# Mutating a minibinder against an Actinomycetota peptidase-domain protein

The target was a Peptidase S24/S26A/S26B/S26C domain-containing protein from Actinomycetota, possibly a single domain of it: MRDADDPGAPALRGPLSPILVTGPSMAPTLRHGDAVLVRTGGRPVRPGDVVVAVFRSRPDLLVVKRAVRPQDGGWWLRGDNDLVTDDSRAYGVADVRGRVVARYWPRPGRVTGRPRWI

The starting design was a 70-residue minibinder: HLSPAEEFMKIIKGNGIKLTKKQLKELIEIMKEGVAEGDGNKKFYLEVIKKLQEMIENGDYAPSDDDENQ

Backbone model:
């Protein structure tokens, strides 16, 4: 199993990839230790999608964040946890690798929630 | 060598994960959405649906914690 925040993590494999969420930045939507399913195809990313991405300024780190707006051919991302700013506020534009479509552990379900700033 | 669907199912059935029947049905709906999105991965999604349905048919799921989840 690979961490979304693990430096040097390999690219996503297949149409759905399981990814482990690490760190607090997406709480309460996703918490450290959640395992999610990431779809690498399908519809284009829209504002409000939860995505797996790589910040251009940190190219070895896969992250899980919420897509806010398109920018420079990529996306400006923000974590759902207002107490944590380790997203585009610190690192700038990211390139999206896939959309999070479900959490499958510890409780399977849809990934829902929309912070007010979306 | 495992297919993408077989690899996916191995992870879902792996250590520490035991889904309820309702949750398996929800995963089936997520796969159907993948088919509907038309991304060229229909074979993968249909194969996963078949395997999840087999789990339901074989009783390969966790008991519910309350009656609403049955």
């Amino acid at each position: 199993m690979r961490d979304a925040d693990d430096p040097g993590a390999p690219a996503l494999r297949g149409p759905l990839s399981p990814i482990l969420v690490t760190g607090p930045s997406m709480a309460p939507t996703l918490r450290h230790g959640d395992a999610v399913l990431v779809r690498t195809g399908g519809r284009p990313v829209r504002p409000g999608d939860v995505v797996v991405a790589v910040f251009r300024s940190r190219p070895d780190l896969l992250v899980v964040k919420r897509a806010v707006r398109p920018q420079d051919g990529g996306w400006w991302l923000r974590g759902d946890n207002d107490l944590v700013t380790d997203d585009s506020r610190a690192y700038g534009v990211a390139d999206v690798r896939g959309r999070v479509v479900a959490r499958y552990w510890p409780r399977p379900g849809r990934v829902t929630g929309r912070p007010r700033w979306i | 060598h495992l297919s993408p669907a077989e690899e996916f199912m191995k992870i879902i059935k792996g250590n520490g994960i035991k889904l309820t029947k309702k949750q398996l049905k929800e995963l089936i709906e997520i796969m159907k959405e993948g088919v509907a999105e038309g991304d060229g991965n229909k074979k993968f999604y249909l194969e996963v649906i078949k395997k999840l349905q087999e789990m339901i048919e074989n009783g390969d799921y966790a008991p519910s914690d309350d009656d609403e989840n049955q």

The target's site combined nonpolar and aromatic strand residues, including Leu16, Pro18, Leu37, Val101, Tyr104 and Trp105, with the loop residues Pro15 and Pro108 and the positively charged Arg39 and Arg110. The binder faced it with three helices and their connecting loops.

All structures, gains, losses and neutral effects here were computed, not measured. Each mutant was compared with the best design so far, called the reference.

## The Arg39 region and the target's leucines

The first mutant combined L19F and E37N. The binder's loop residue Leu19 grazed target Tyr104 and Pro108, while Glu37 in helix 2 formed salt bridges with target Arg39 and Arg99, touched Gly42 and hydrogen-bonded to the Arg43 backbone. In short, predicted binding was far worse. No reliable pose emerged. Losing the negative charge was a plausible cause, but the two mutations could not be separated.

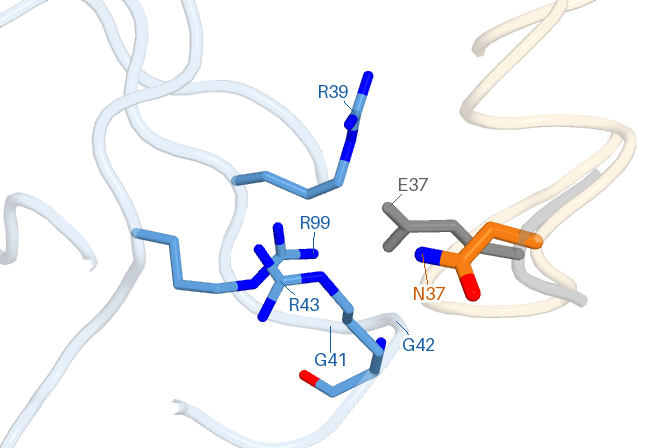
E37N laid onto the reference pose, with the old side chain gray, the new one orange, and target Arg39, Gly42, Arg43 and Arg99 blue. Dashes in these pictures mark polar contacts in a single prediction; the text counts only contacts that most of the models share.

F8Q replaced a helix 1 ring that rested on target Leu16 and Leu37. Applied to the reference, it was predicted to disfavor binding strongly. The binder could no longer be placed with confidence, probably because a polar amide covered those leucines poorly.

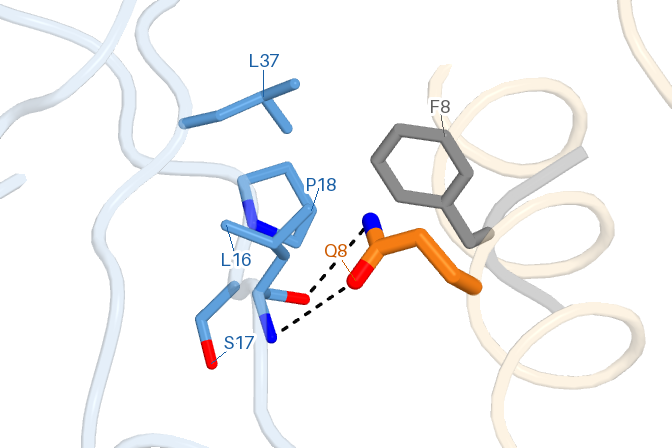
F8Q beside target Leu16, Pro18 and Leu37.

D39E lengthened a binder loop residue that touched target Gly41 and Gly42 and hydrogen-bonded to the latter's backbone. For predicted binding, it was inconsequential. Glu39 found no lasting partner, while binder Tyr45 gained contact with target Pro15, so the glycine contacts appeared dispensable.

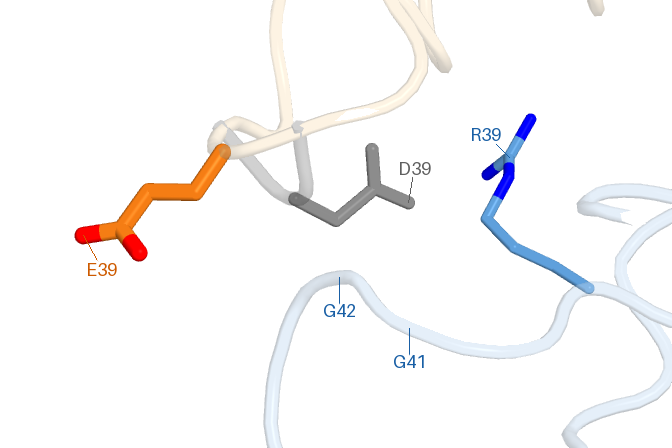
D39E near target Arg39, Gly41 and Gly42.

## The binder's second helix and its neighbors

G16M and I30D came together. Binder Gly16, in a loop, had no stable contact, whereas Ile30 in helix 2 lay against target Ala102 and made a backbone hydrogen bond to Arg39. This mutant was expected to bind less strongly than the reference. Its pose was uncertain. Placing a charge at a nonpolar contact may have been costly, as may losing a flexible glycine.

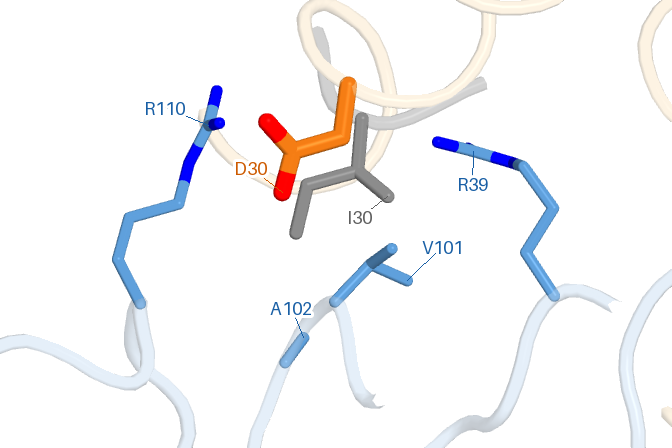
I30D laid onto the reference pose, near target Arg39, Val101 and Ala102.

E26Q neutralized a helix 2 glutamate that paired with target Arg110. In computed standing, it roughly matched the reference. Gln26 only brushed target Pro108 and Gly109, and binder Tyr45 lost contact with target Leu16. The salt bridge apparently added little, and the starting design remained the reference.

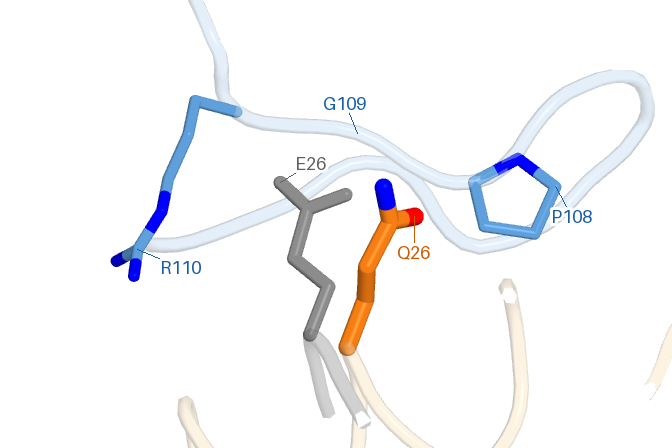
E26Q beside target Pro108, Gly109 and Arg110.

The next mutant combined I11Q in helix 1 with G34F in helix 2. Binder Ile11 had rested on target Pro18, and binder Gly34 had scarcely reached target Arg39. The short version was far better predicted binding, and this mutant became the reference.

Gln11 kept the Pro18 contact, while Phe34 lay against target Leu16, Arg39 and Val101. Binder Leu19 now met target Trp105, and binder Asp39 paired with target Arg39, although binder Ile30 and Glu37 lost their hydrogen bonds. Filling the space beside glycine or stiffening the helix could have helped, but Gln11 might also have contributed.

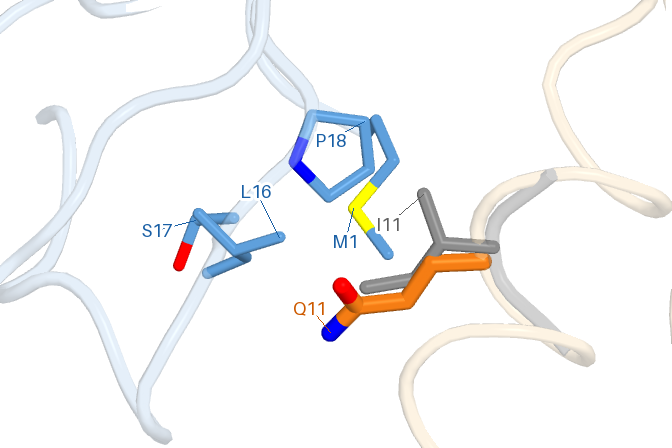
I11Q, with the old binder laid onto the new pose, near target Leu16, Ser17 and Pro18.

## Around target Leu16, Pro18 and Val101

F8R put a charge in place of binder Phe8, which now touched target Leu16, Pro18 and Leu37. Introduced into the reference, it heavily disfavored modelled binding. No dependable pose remained. As with glutamine, the likely problem was a polar group facing a hydrophobic patch.

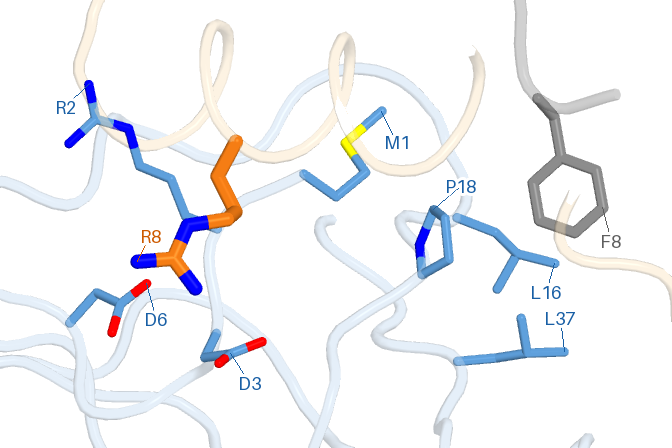
F8R laid onto the reference pose, near target Leu16, Pro18 and Leu37.

F34M and Y45F changed the binder ring covering target Leu16, Arg39 and Val101, and a helix 3 tyrosine that skimmed Arg39. For predicted binding, the pair was harmful. Met34 kept target Arg39 and Val101 and added a backbone hydrogen bond to the arginine, but lost Leu16. Phe45 touched target Leu16 and Arg39. Either methionine's different fit or the missing tyrosine hydroxyl could have been responsible.

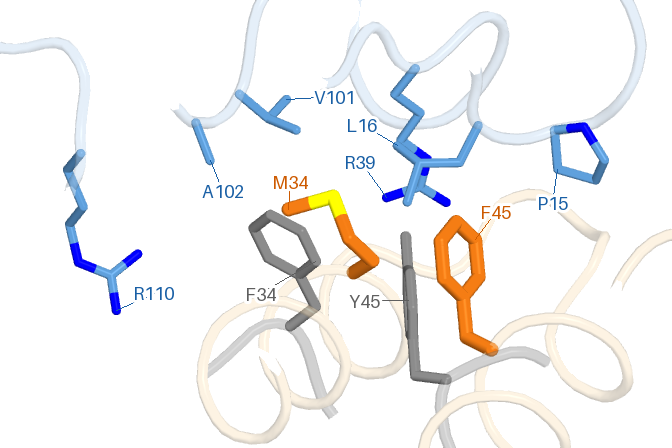
F34M and Y45F among target Pro15, Leu16, Arg39 and Val101.

Q11V and F34W altered the binder's contact with target Pro18 and enlarged the ring over target Leu16, Arg39 and Val101. This mutant was predicted to bind more weakly than the reference. Both residues kept those partners, and Trp34 added target Ala102, so the contacts did not explain the loss.

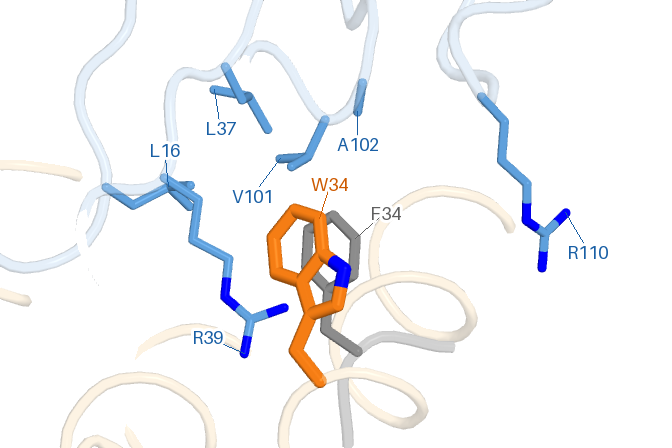
F34W beside target Leu16, Arg39, Val101 and Ala102.

F34Q alone exchanged that same ring for an amide. Its computed standing was about level with the reference, which kept Phe34. Gln34 lost target Leu16 but still touched Val101 and hydrogen-bonded to Arg39, while binder Glu37 regained its links to target Arg43 and Arg99. Polar contacts apparently compensated for lost packing, so an aromatic ring seemed optional here.

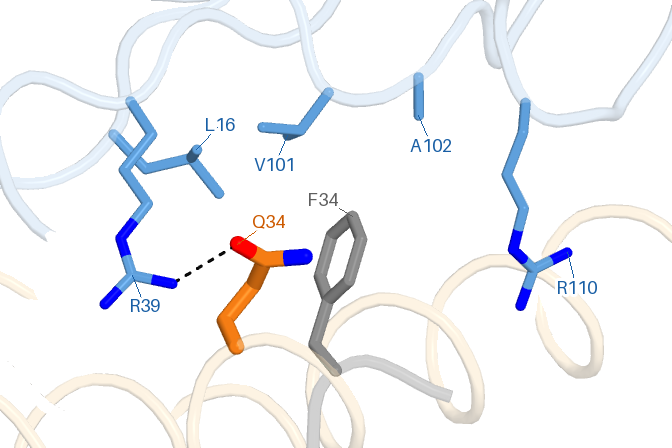
F34Q beside target Leu16, Arg39 and Val101.

## Target Tyr104 and the arginines

N15Y replaced a helix 1 asparagine that hydrogen-bonded to target Tyr104. In brief, binding was predicted to stay about the same. Tyr15 instead bonded to the backbone of target Pro18 and leaned on Pro18 and Leu20, seemingly an even trade.

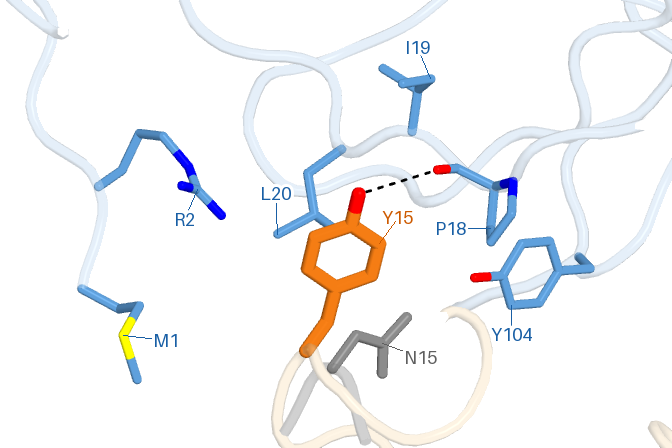
N15Y near target Pro18, Leu20 and Tyr104.

F8D and E26Y changed the binder ring on target Leu16, Pro18 and Leu37, and the glutamate now resting on target Pro108. Applied together, they disfavored predicted binding. Asp8 retained only Pro18. Tyr26 spread across target Ala102, Tyr104, Pro108 and Gly109 and hydrogen-bonded to the backbones of Arg103 and Gly109. Given the other Phe8 mutants, uncovering the leucines was the likelier cause, and tyrosine's own effect remained unknown.

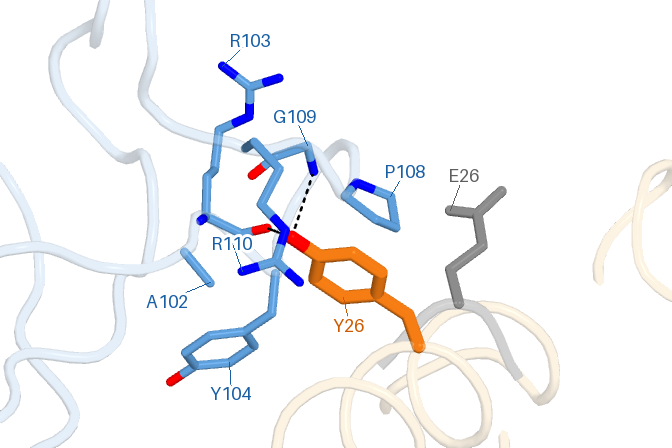
E26Y among target Ala102, Arg103, Tyr104, Pro108 and Gly109.

E37D shortened the helix 2 acid paired with target Arg39. For modelled binding, it made little difference. Asp37 kept the salt bridge and lay against that arginine, suggesting that either length served.

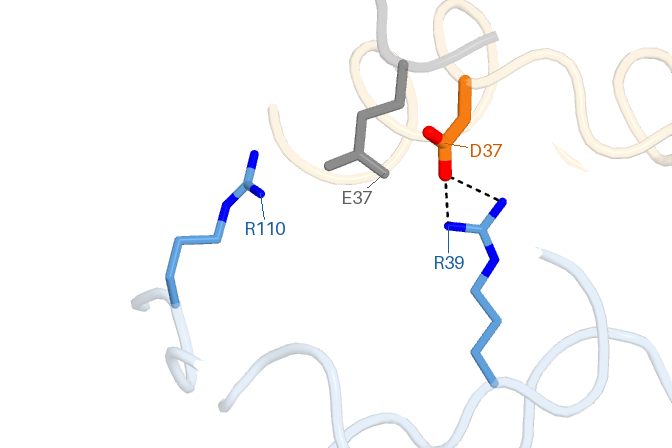
E37D near target Arg39 and Arg110.

N15T placed a small, branched side chain where binder Asn15 hydrogen-bonded to target Tyr104. This mutant was expected to bind more strongly than the reference, and replaced it. Thr15 made only glancing contact with Tyr104, so the contacts left the gain unexplained.

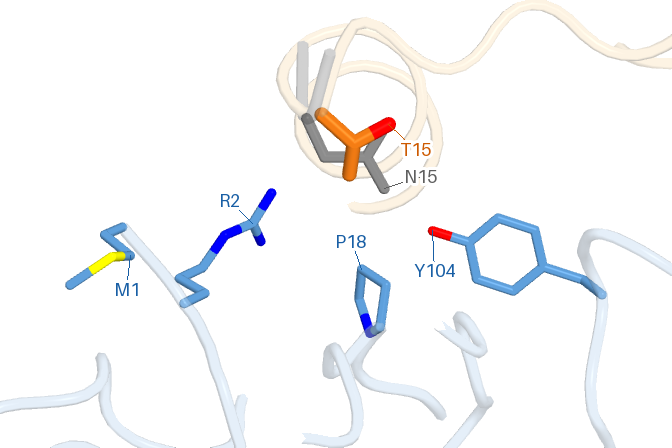
N15T near target Pro18 and Tyr104.

## Target Trp105 and the leucine pair

I17N made a binder loop residue polar where it rested on target Trp105. In predicted binding, it underperformed the reference. Asn17 still touched the tryptophan, but binder Ile30 lost its packing against target Pro108 and Gly109, as did binder Glu33 against target Arg110. Isoleucine probably suited the indole ring better and may have helped seat helix 2.

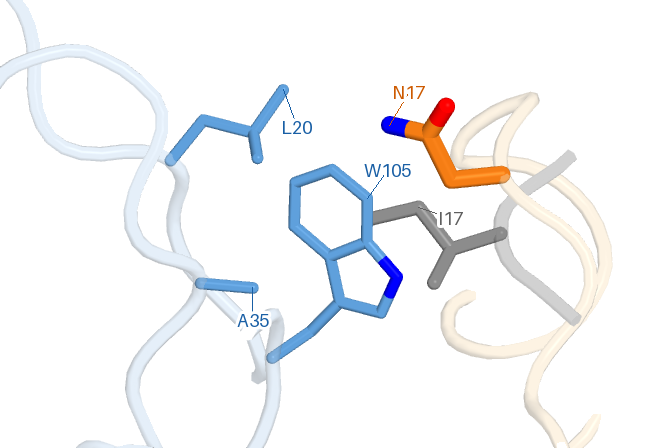
I17N beside target Leu20, Ala35 and Trp105.

M31F exchanged a helix 2 methionine touching target Leu16 for an aromatic ring. The short version was better predicted binding, and the mutation was kept. Phe31 reached both target Leu16 and Leu37, and binder Thr15 settled against target Pro18. Binder Ile30 lost target Ala102, and binder Phe34 and Glu37 lost target Arg39. Broader coverage of the leucines by a rigid ring plausibly outweighed those losses.

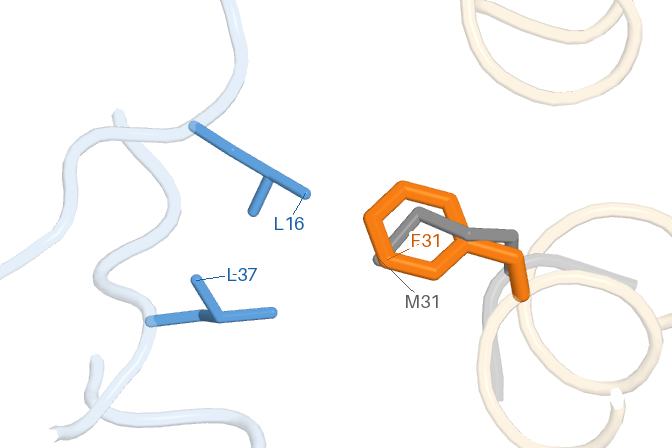
M31F beside target Leu16 and Leu37.

## The whole interface

The best design carried I11Q, N15T, M31F and G34F. It had a confidently modelled interface and far better predicted binding than the start.

Its sequence was: HLSPAEEFMKQIKGTGIKLTKKQLKELIEIFKEFVAEGDGNKKFYLEVIKKLQEMIENGDYAPSDDDENQ

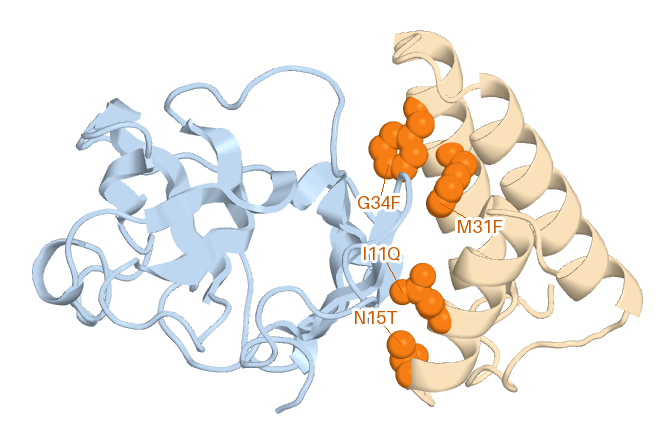
The final complex, with the target pale blue, the binder pale orange and the side chains that differ from the start as orange spheres.

The predictions favored hydrophobic coverage of target Leu16 and Leu37 by phenylalanines at binder positions 8 and 31, and isoleucine at position 17 against target Trp105. They preferred threonine at binder position 15, and glutamine at 11 combined with phenylalanine or glutamine at 34, reaching target Val101. The binder's acidic positions were more forgiving, with 26, 37 and 39 each accepting a conservative mutation.

The clearest things to avoid were polar or charged residues at binder position 8 and asparagine at 17. Aspartate at 30, asparagine at 37, and methionine or tryptophan at 34 also appeared in mutants predicted to bind less well, but always alongside a second mutation that could have shared the blame.